Redesigning a Small Helical Binder Against a Bacterial Sigma Factor

The target was an RNA polymerase sigma-70 factor from Bacteroidota, or possibly one domain of it. Sigma factors guide RNA polymerase to promoters, the start sites of genes.

Target sequence: MTRVHSNDSFLLERLRKNDQKAFEEIYDQYWRKLFSVAYNILGDKEESEELVQDIFENLWKKRNENQIEHLGVYLVVSAKHKSLNLIKSKINFSNFQEYLIYHEIQQNHSPDSILNFSDLSNAVDKALMNLPEKSCEIFRKSRFENMPVKKIASEYNLSEKAVEYHITKSLKALKEELKYYNSPN

The site was a groove lined mostly by helices. Greasy side chains such as Ile41, Leu84, Ile105, Leu120, Phe144 and Leu178 formed much of it, with lysines (Lys88, Lys175, Lys179) and acids (Glu98, Asp125) among them.

The binder was a minibinder that met this site with two helices.

Starting binder sequence: SMSEPEREKFLKKAIFGYKILIKIYMQKLEDGKDGSLSEEERIATEAKIERSVDKIIVYNSLL

The two are predicted to dock like this:
Amino acid sequence: MTRVHSNDSFLLERLRKNDQKAFEEIYDQYWRKLFSVAYNILGDKEESEELVQDIFENLWKKRNENQIEHLGVYLVVSAKHKSLNLIKSKINFSNFQEYLIYHEIQQNHSPDSILNFSDLSNAVDKALMNLPEKSCEIFRKSRFENMPVKKIASEYNLSEKAVEYHITKSLKALKEELKYYNSPN
Amino acid sequence: SMSEPEREKFLKKAIFGYKILIKIYMQKLEDGKDGSLSEEERIATEAKIERSVDKIIVYNSLL
């Protein structure tokens, strides 16, 4: 998906004039990106769908009030911010083990001292550091920046298939590191 | 090798732990809005949130 500045500015002006077709165009252009951003953080389809729906409902509701300068940035920042706030608000301690983890983190101010976290975190860090530099960069752009494969391919002067290969290789390497970290017994 | 149910349980526990860290760090930022948190401490806390988000994203990708 490729966007030009003048197109977003035009859509925003139409939106301010209550143009429902402009709203539908904005929705069609951005909903997949926003869902991907939320889902990569939340890991829950229904929560991510609701979050994306809330973003667009608020965009329409406040269409005459908002001074949006960069539509894509505004929407992505909104998705990230809402995802983080949802994480903060939805943590509760449904069992004694979860309460003990929270209490230990509060008392020690060193959450990585929890053995299970430290060992898993180190394994993931090791796997990421062992990736070829290009593969790591491509993986980060795909997973952390949510950049489309087509755009990554253009930036790295690679085919889309080559970019997908790098992403798949990186996931395989991460998966293999987790196997070795957690003894099969 | 780890069975798929064992790997899934392990990853979900790790994800939960990093979500707890995010809650703690976000609360620290909220509590520090009265000026009790230095700019250096605020920047460090925000960086810890970002690293925790990165871990969650990677772990969710493995599920």
């Amino acid at each position: 998906m490729t966007r030009v500045h003048s197109n977003d500015s035009f859509l925003l002006e139409r939106l301010r004039k209550n143009d429902q077709k402009a709203f539908e165009e904005i929705y069609d252009q951005y909903w997949r990106k926003l869902f991907s951003v939320a889902y990569n953080i939340l890991g829950d389809k229904e929560e991510s769908e609701e979050l994306v729906q809330d973003i667009f409902e608020n965009l329409w509701k406040k269409r005459n009030e908002n001074q949006i300068e960069h539509l894509g940035v505004y929407l992505v920042v909104s998705a990230k911010h809402k995802s983080l706030n949802l994480i903060k608000s939805k943590i509760n301690f449904s069992n004694f083990q979860e309460y003990l983890i929270y209490h230990e983190i509060q008392q020690n101010h060193s959450p990585d001292s929890i053995l299970n976290f430290s060992d898993l975190s180190n394994a993931v860090d090791k796997a990421l550091m062992n990736l070829p530099e290009k593969s790591c960069e491509i993986f980060r752009k795909s997973r952390f920046e949510n950049m489309p494969v087509k755009k990554i391919a253009s930036e790295y002067n690679l085919s889309e298939k080559a970019v997908e290969y790098h992403i798949t290789k990186s996931l395989k390497a991460l998966k293999e590191e987790l196997k070795y970290y957690n003894s099969p017994n | 090798s780890m069975s798929e149910p064992e790997r899934e349980k392990f990853l979900k526990k790790a994800i939960f732990g990093y979500k707890i860290l995010i809650k703690i760090y976000m609360q620290k930022l909220e509590d520090g809005k009265d000026g009790s948190l230095s700019e250096e401490e605020r920047i460090a806390t925000e960086a810890k949130i970002e690293r925790s988000v990165d871990k969650i994203i990677v772990y969710n990708s493995l599920l």

In the starting model, helix 1 of the binder ran along the target's Leu84, Ile105 and Leu120, while helix 2 lay near Ile41, Val124 and Phe144. Every structure here was modelled, and every verdict on binding came from a computed judgment of the modelled interface, not from an experiment. Each round made one or two replacements in the best design so far, called the reference.

The first round tried F10I, on helix 1 of the binder. If I had to sum up F10I in a word, it would be neutral: predicted binding was about the same, and the reference stayed. Phe10 had rested on the target's Leu120, Tyr181 and Asn182, whereas Ile10 kept only Leu120. Nearby, the binder's Ala14 gained Phe117. Perhaps a smaller greasy side chain was enough here.

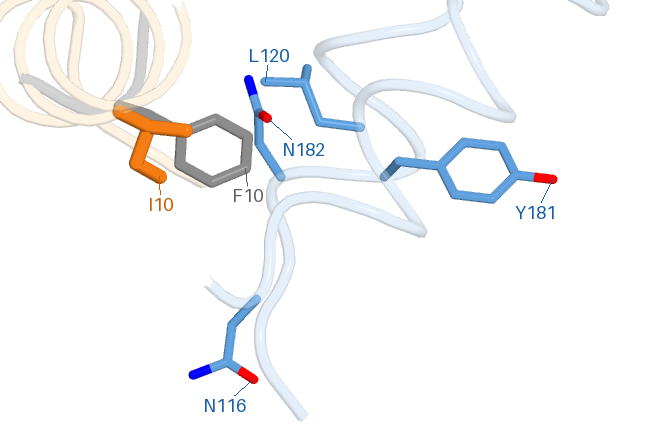
F10I near the target's Asn116, Leu120, Tyr181 and Asn182, with the old side chain gray, the new one orange and the target blue. Only one of the repeated predictions is pictured each time, with dashes for its possible hydrogen bonds; only those that persist from model to model count as bonds in the text.

The next round paired L21M on helix 1 with D54E on helix 2. The binder bearing both was predicted to stick to the target about as well as the reference, which was kept. Met21 touched the target's Ser110 and Pro111, losing Ile105, while Glu54 stayed against Phe144 as Asp54 had. Both replacements were mild, keeping a greasy side chain greasy and an acid acidic, which may be why little changed.

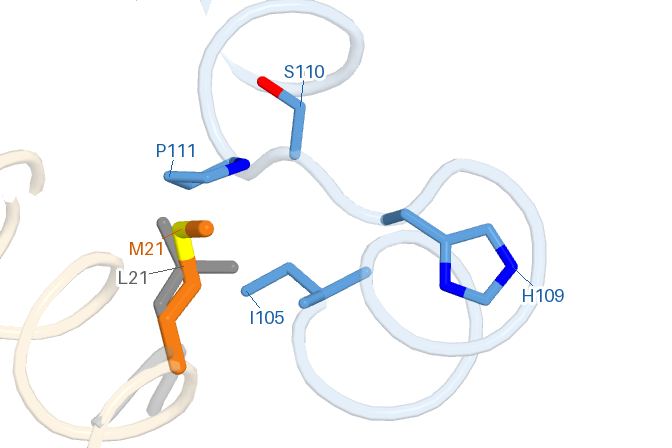
L21M near the target's Ile105, His109, Ser110 and Pro111.

Y25D came next, toward the end of helix 1. Predicted binding strength for this variant seemed level with the reference, which again stood. Tyr25 had only grazed the target's Pro111, and Asp25 held no lasting contact. With so little resting on the tyrosine, there was probably little to lose.

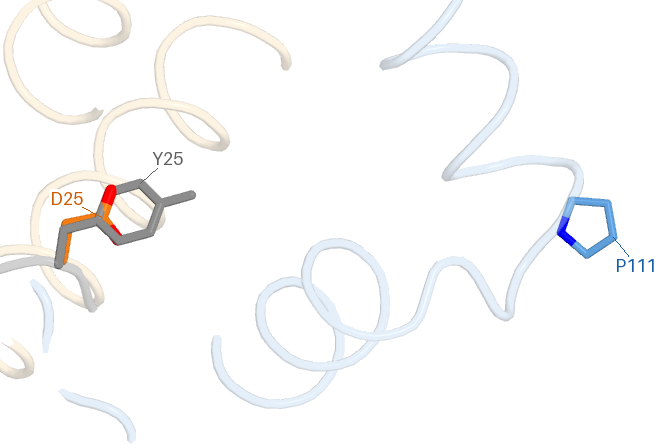
Y25D near the target's Pro111.

K23P put a proline in the middle of helix 1. Its predicted effect on binding was detrimental, so it was dropped. The side chain of Lys23 had hydrogen-bonded to the backbone of the target's Lys88 and lain against Lys88 and Ile91. The model could not place the proline variant reliably, so its contacts are unknown. A likely reason is that proline's side chain cannot form that hydrogen bond.

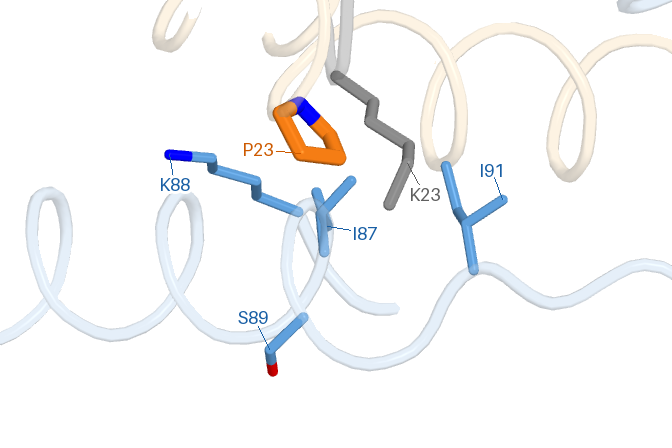
K23P near the target's Ile87, Lys88, Ser89 and Ile91, with the variant laid onto the earlier design's pose.

The following round joined I24F on helix 1 to D54L on helix 2. Within the binder, this pair was predicted to decrease affinity for the target, and the reference was unchanged. Ile24 had nestled against the target's Ile105, and Asp54 against Phe144. No trustworthy placement came back for the variant. Phe24 may have been too bulky for its spot, but the round could not separate the two replacements.

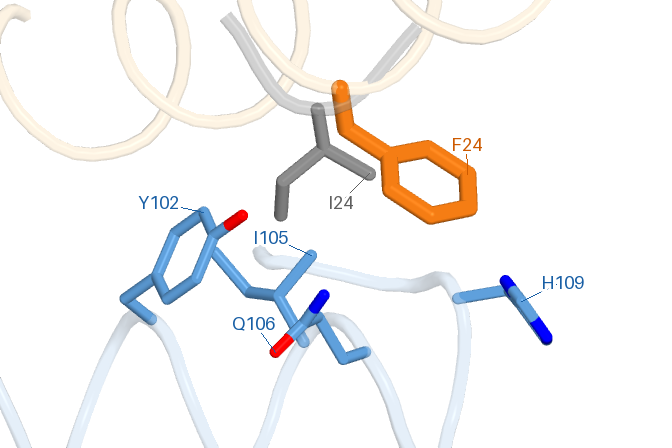
I24F near the target's Tyr102, Ile105, Gln106 and His109.

I57E changed a greasy residue on helix 2 to an acid. The variant's predicted grip on the target was looser than before, and the design was set aside. Ile57 had sat among the target's Asn40, Ile41, Arg143 and Phe144. The model gave no dependable position for Glu57. A charged side chain probably fitted poorly beside Ile41 and Phe144, even with Arg143 close by.

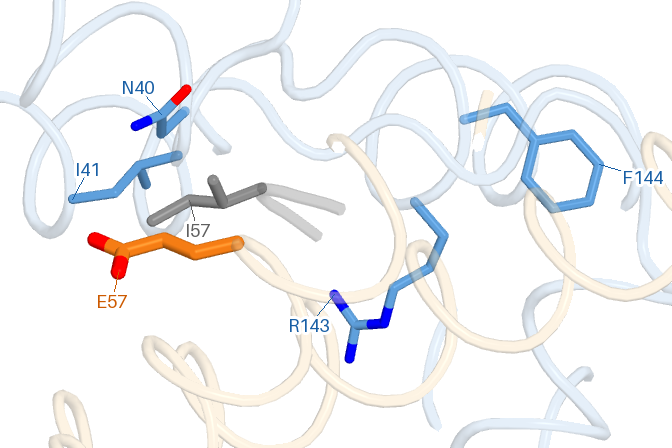
I57E near the target's Asn40, Ile41, Arg143 and Phe144.

M26A shortened a side chain on helix 1. If I had to sum up M26A in a word, it would be worse, as far as the prediction went, and the reference held. Met26 had covered the target's Leu84, Asn85 and Lys88. The variant's pose was too uncertain to read, but alanine was probably too small to cover the same surface.

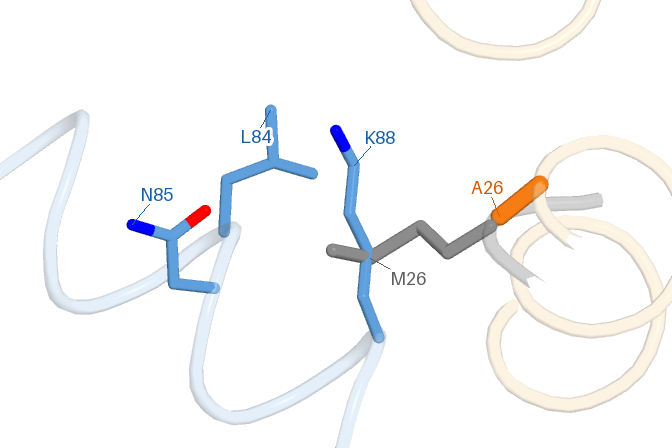
M26A near the target's Leu84, Asn85 and Lys88.

K23F returned to position 23 on helix 1, this time with an aromatic ring. The binder bearing K23F was predicted to stick to the target worse than the reference, so Lys23 remained. It was still the residue that hydrogen-bonded to the backbone of the target's Lys88 and lay along Lys88 and Ile91. The phenylalanine variant, too, lacked a reliable pose. Like proline, phenylalanine has no side-chain group for that hydrogen bond, which may explain the loss.

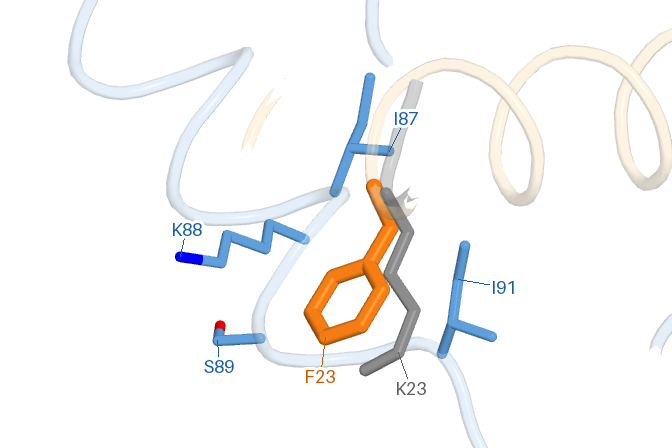
K23F near the target's Ile87, Lys88, Ser89 and Ile91, with the variant laid onto the earlier design's pose.

F16L swapped one greasy residue for a smaller one on helix 1. Predicted binding strength for this variant seemed far higher than for the reference, and F16L became the new reference. Phe16 had leaned only on the target's Glu98, while Leu16 reached Gln97, Glu98 and Ile101. Elsewhere, the binder's Ala14 gained Phe117, though Tyr18 lost a hydrogen bond to Ser121. Contact with greasy Ile101 may have helped, but it hardly accounts for so large a gain.

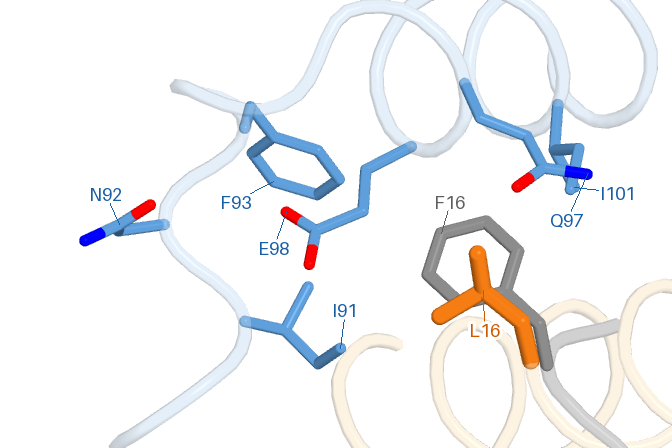
F16L near the target's Ile91, Asn92, Phe93, Gln97, Glu98 and Ile101.

R7L followed, near the start of helix 1. Its predicted effect on binding was favorable, and the design with both F16L and R7L became the reference. Arg7 had touched the target's Leu178, and Leu7 covered Lys175 as well. The binder's Glu4 gained a salt bridge with Lys175, although Lys55 lost its own with Asp125. Removing a positive charge from a patch rich in lysine was probably useful.

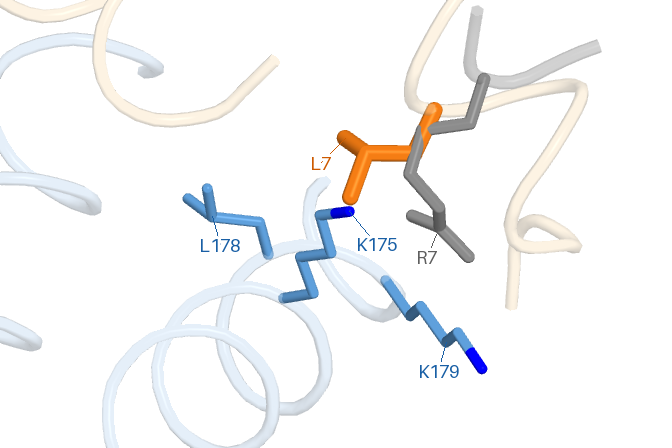
R7L near the target's Lys175, Leu178 and Lys179.

The next round combined L7E and Y18M, both on helix 1. Within the binder, the pair was predicted to decrease affinity for the target, and the reference stayed. Glu7 formed a salt bridge with the target's Lys175 and touched Lys179, but lost Leu178. Met18 stayed against Phe117, as Tyr18 had. Meanwhile, Glu4 lost its salt bridge with Lys175, so the new one may have brought no net gain. Neither replacement was isolated.

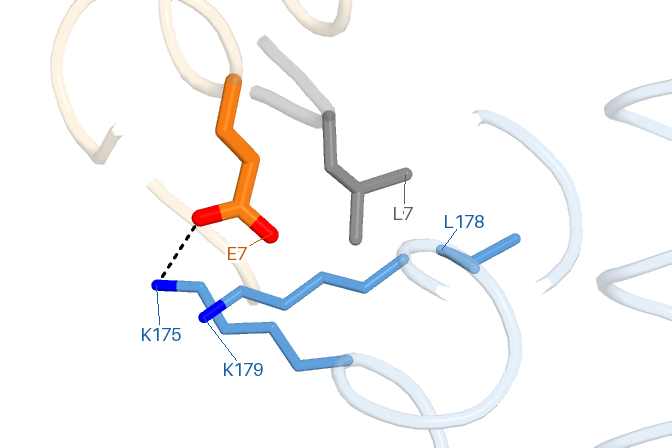
L7E near the target's Lys175, Leu178 and Lys179.

K55N shortened a charged side chain on helix 2. The variant's predicted grip on the target was about as firm as before, no clear change either way, so the reference was retained. Lys55 had hydrogen-bonded to the target's Ser121, whereas Asn55 made only faint contact with Leu120 and Ser121. The binder's Ile57 gained Phe144 and its Leu62 gained Leu171, which possibly offset the loss.

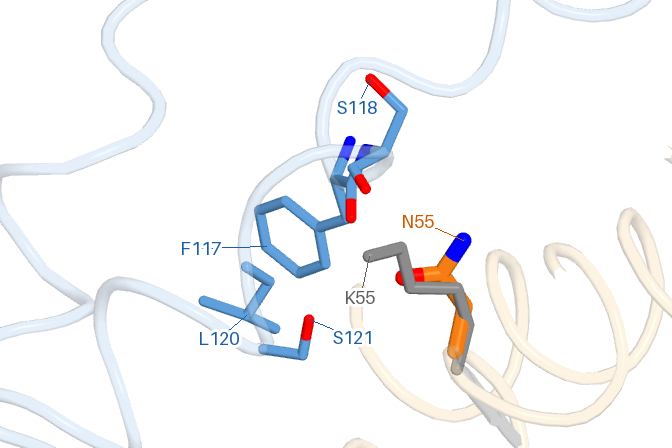
K55N near the target's Phe117, Ser118, Leu120 and Ser121.

Then came I24Y on helix 1 with S61Y on helix 2. If I had to sum up the pair in a word, it would be worse, and by a wide margin in the prediction; it was rejected. Tyr24 kept the target's Tyr102 and Ile105 and added Gln106 and Pro111. Tyr61 kept Arg143, gave up Phe144 and gained Phe139 and Leu171, but the backbone hydrogen bond from position 61 to Arg143 was gone. Elsewhere, Leu16 lost Ile101. These contacts do not explain so steep a fall, though two bulky rings may have strained the fit.

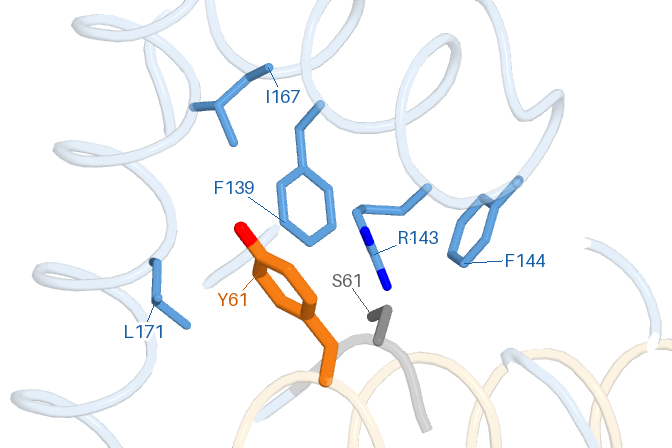
S61Y near the target's Phe139, Arg143, Phe144, Ile167 and Leu171.

I24M on helix 1 was then paired with Y59L on helix 2. The binder bearing both was predicted to stick to the target better than the reference, and it took over that role. Met24 kept the target's Tyr102 and Ile105. Tyr59 had hydrogen-bonded through its side chain to the backbone of Phe117 and Ser121, but Leu59 only brushed Val124 and Leu178. The binder's Tyr18 gained a hydrogen bond to the backbone of Ser121, perhaps making up for part of that loss. The contacts do not otherwise explain the gain, and credit cannot be divided between the replacements.

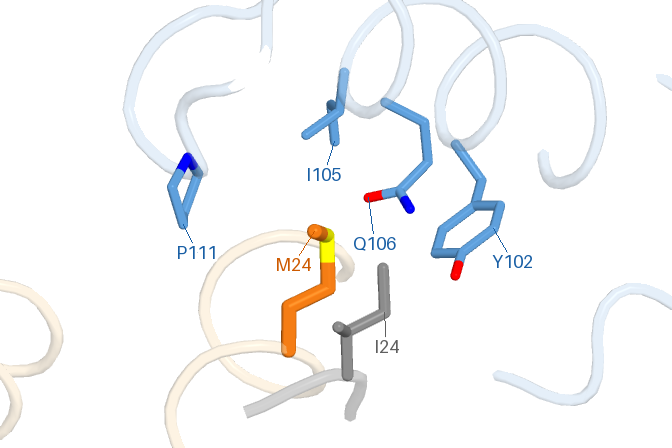
I24M near the target's Tyr102, Ile105, Gln106 and Pro111.

E4F and I22M, both on helix 1, were tried together. Predicted binding strength seemed level with the reference, which did not change. Glu4 had formed a salt bridge with the target's Lys179, while Phe4 found no stable partner. Met22 kept Leu84 and added Ile87. That added greasy contact may have balanced the lost salt bridge, but the pair was not split.

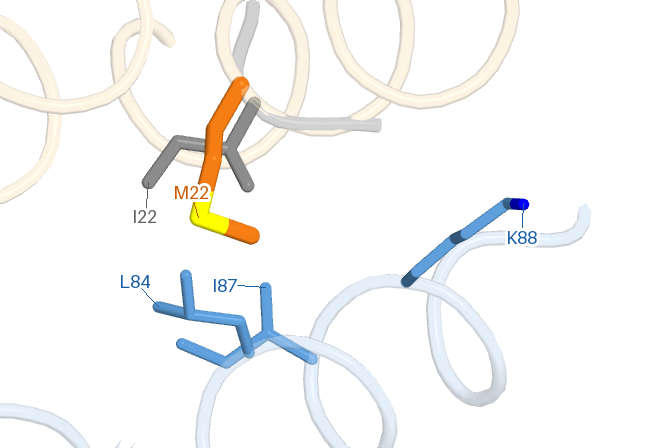
I22M near the target's Leu84, Ile87 and Lys88.

L7F enlarged the greasy side chain at position 7 on helix 1. Its predicted effect on binding was neutral, and Leu7 was kept. Both side chains met the target's Lys175, Leu178 and Lys179, although the backbone of the binder's Leu62 lost a hydrogen bond to Lys175. Either greasy side chain seemed to suit this patch.

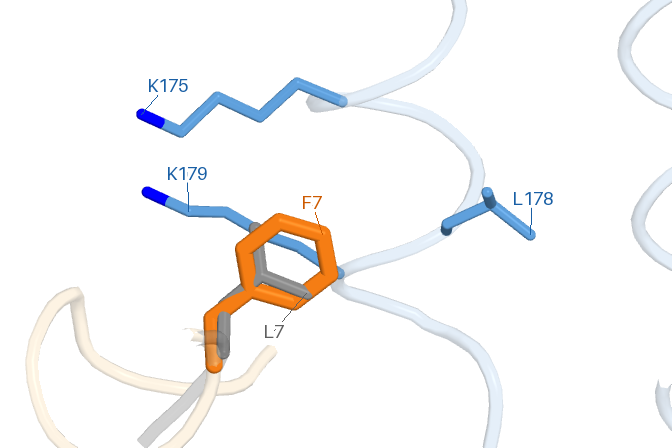
L7F near the target's Lys175, Leu178 and Lys179.

Y25F removed a hydroxyl group near the end of helix 1. Within the binder, this change was not predicted to alter affinity for the target appreciably, and the reference stood. Tyr25 had touched the target's Pro111, and Phe25 kept no stable contact. As with Y25D, the position probably contributed little.

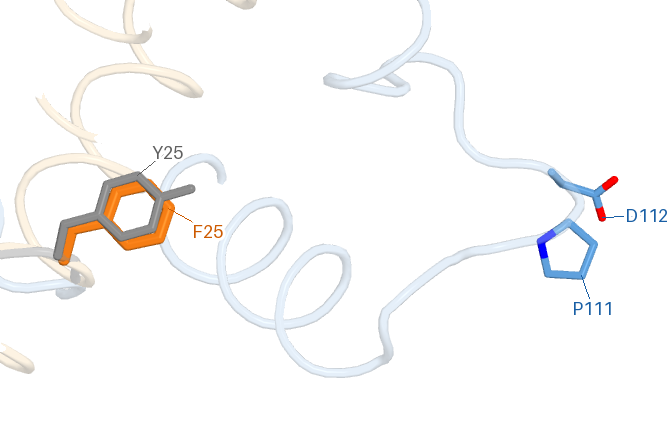
Y25F near the target's Pro111 and Asp112.

I57E was tested again on helix 2, now in the newer reference. The variant's predicted grip on the target was far looser than before, and it was discarded. Ile57 had touched Asn40, Ile41, Arg143 and Phe144, and Glu57 kept only Asn40. The binder's Tyr18 also lost its hydrogen bonds to Ser121. An acid was probably a poor replacement for a greasy side chain beside Ile41 and Phe144.

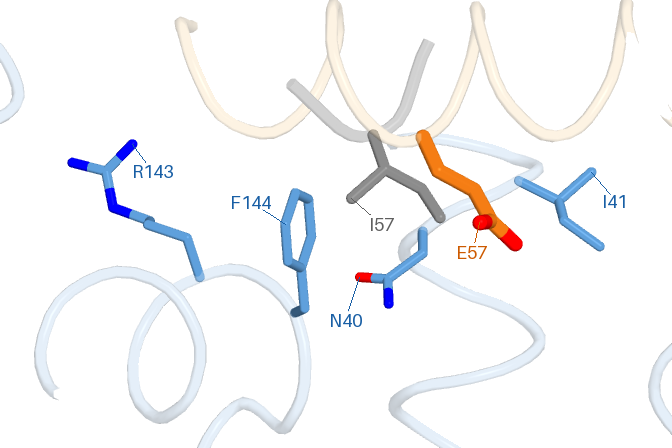
I57E near the target's Asn40, Ile41, Arg143 and Phe144.

No later round displaced the design carrying R7L, F16L, I24M and Y59L, which finished as the overall best. It was predicted to bind far better than the starting binder.

Final binder sequence: SMSEPELEKFLKKAILGYKILIKMYMQKLEDGKDGSLSEEERIATEAKIERSVDKIIVLNSLL

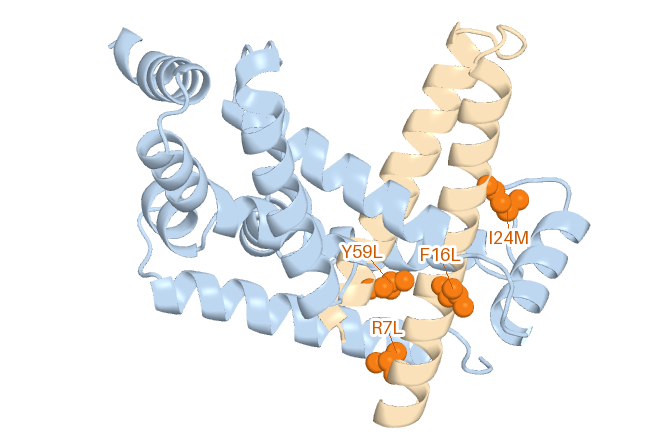
The whole final complex, with the target pale blue, the binder pale orange and the side chains that differ from the start shown as orange spheres.

Taken together, the predictions favored a binder that kept greasy contact along both helices and placed polar groups where they had a partner. On helix 2, position 57 called for a greasy side chain such as isoleucine against the target's Ile41 and Phe144; glutamate there was predicted to be harmful in both designs that carried it. On helix 1, position 26 favored a long side chain like methionine over alanine, to cover Leu84 and Lys88. Position 23 favored lysine, which could hydrogen-bond to the backbone of Lys88, over proline or phenylalanine.

At position 16, leucine was strongly preferred to phenylalanine. At position 7, leucine was preferred to arginine beside the target's Lys175 and Lys179, and phenylalanine did about as well as leucine. Glutamate at position 7 appeared only in a losing pair, so its own effect remained unclear.

Position 24 carried more doubt. Phenylalanine and tyrosine each appeared there in losing pairs, and methionine in a winning one, so a flexible greasy side chain looked a safer choice than an aromatic ring. The same winning pair suggested that Tyr59 could be given up, at least alongside I24M. Positions 10, 25 and 55 tolerated the single replacements tried, which made them reasonable places to change for other reasons. The main things to avoid were an acid in the greasy pocket around Ile41 and Phe144, a positive charge facing the target's lysines, and the loss of the contacts made by Lys23 and Met26.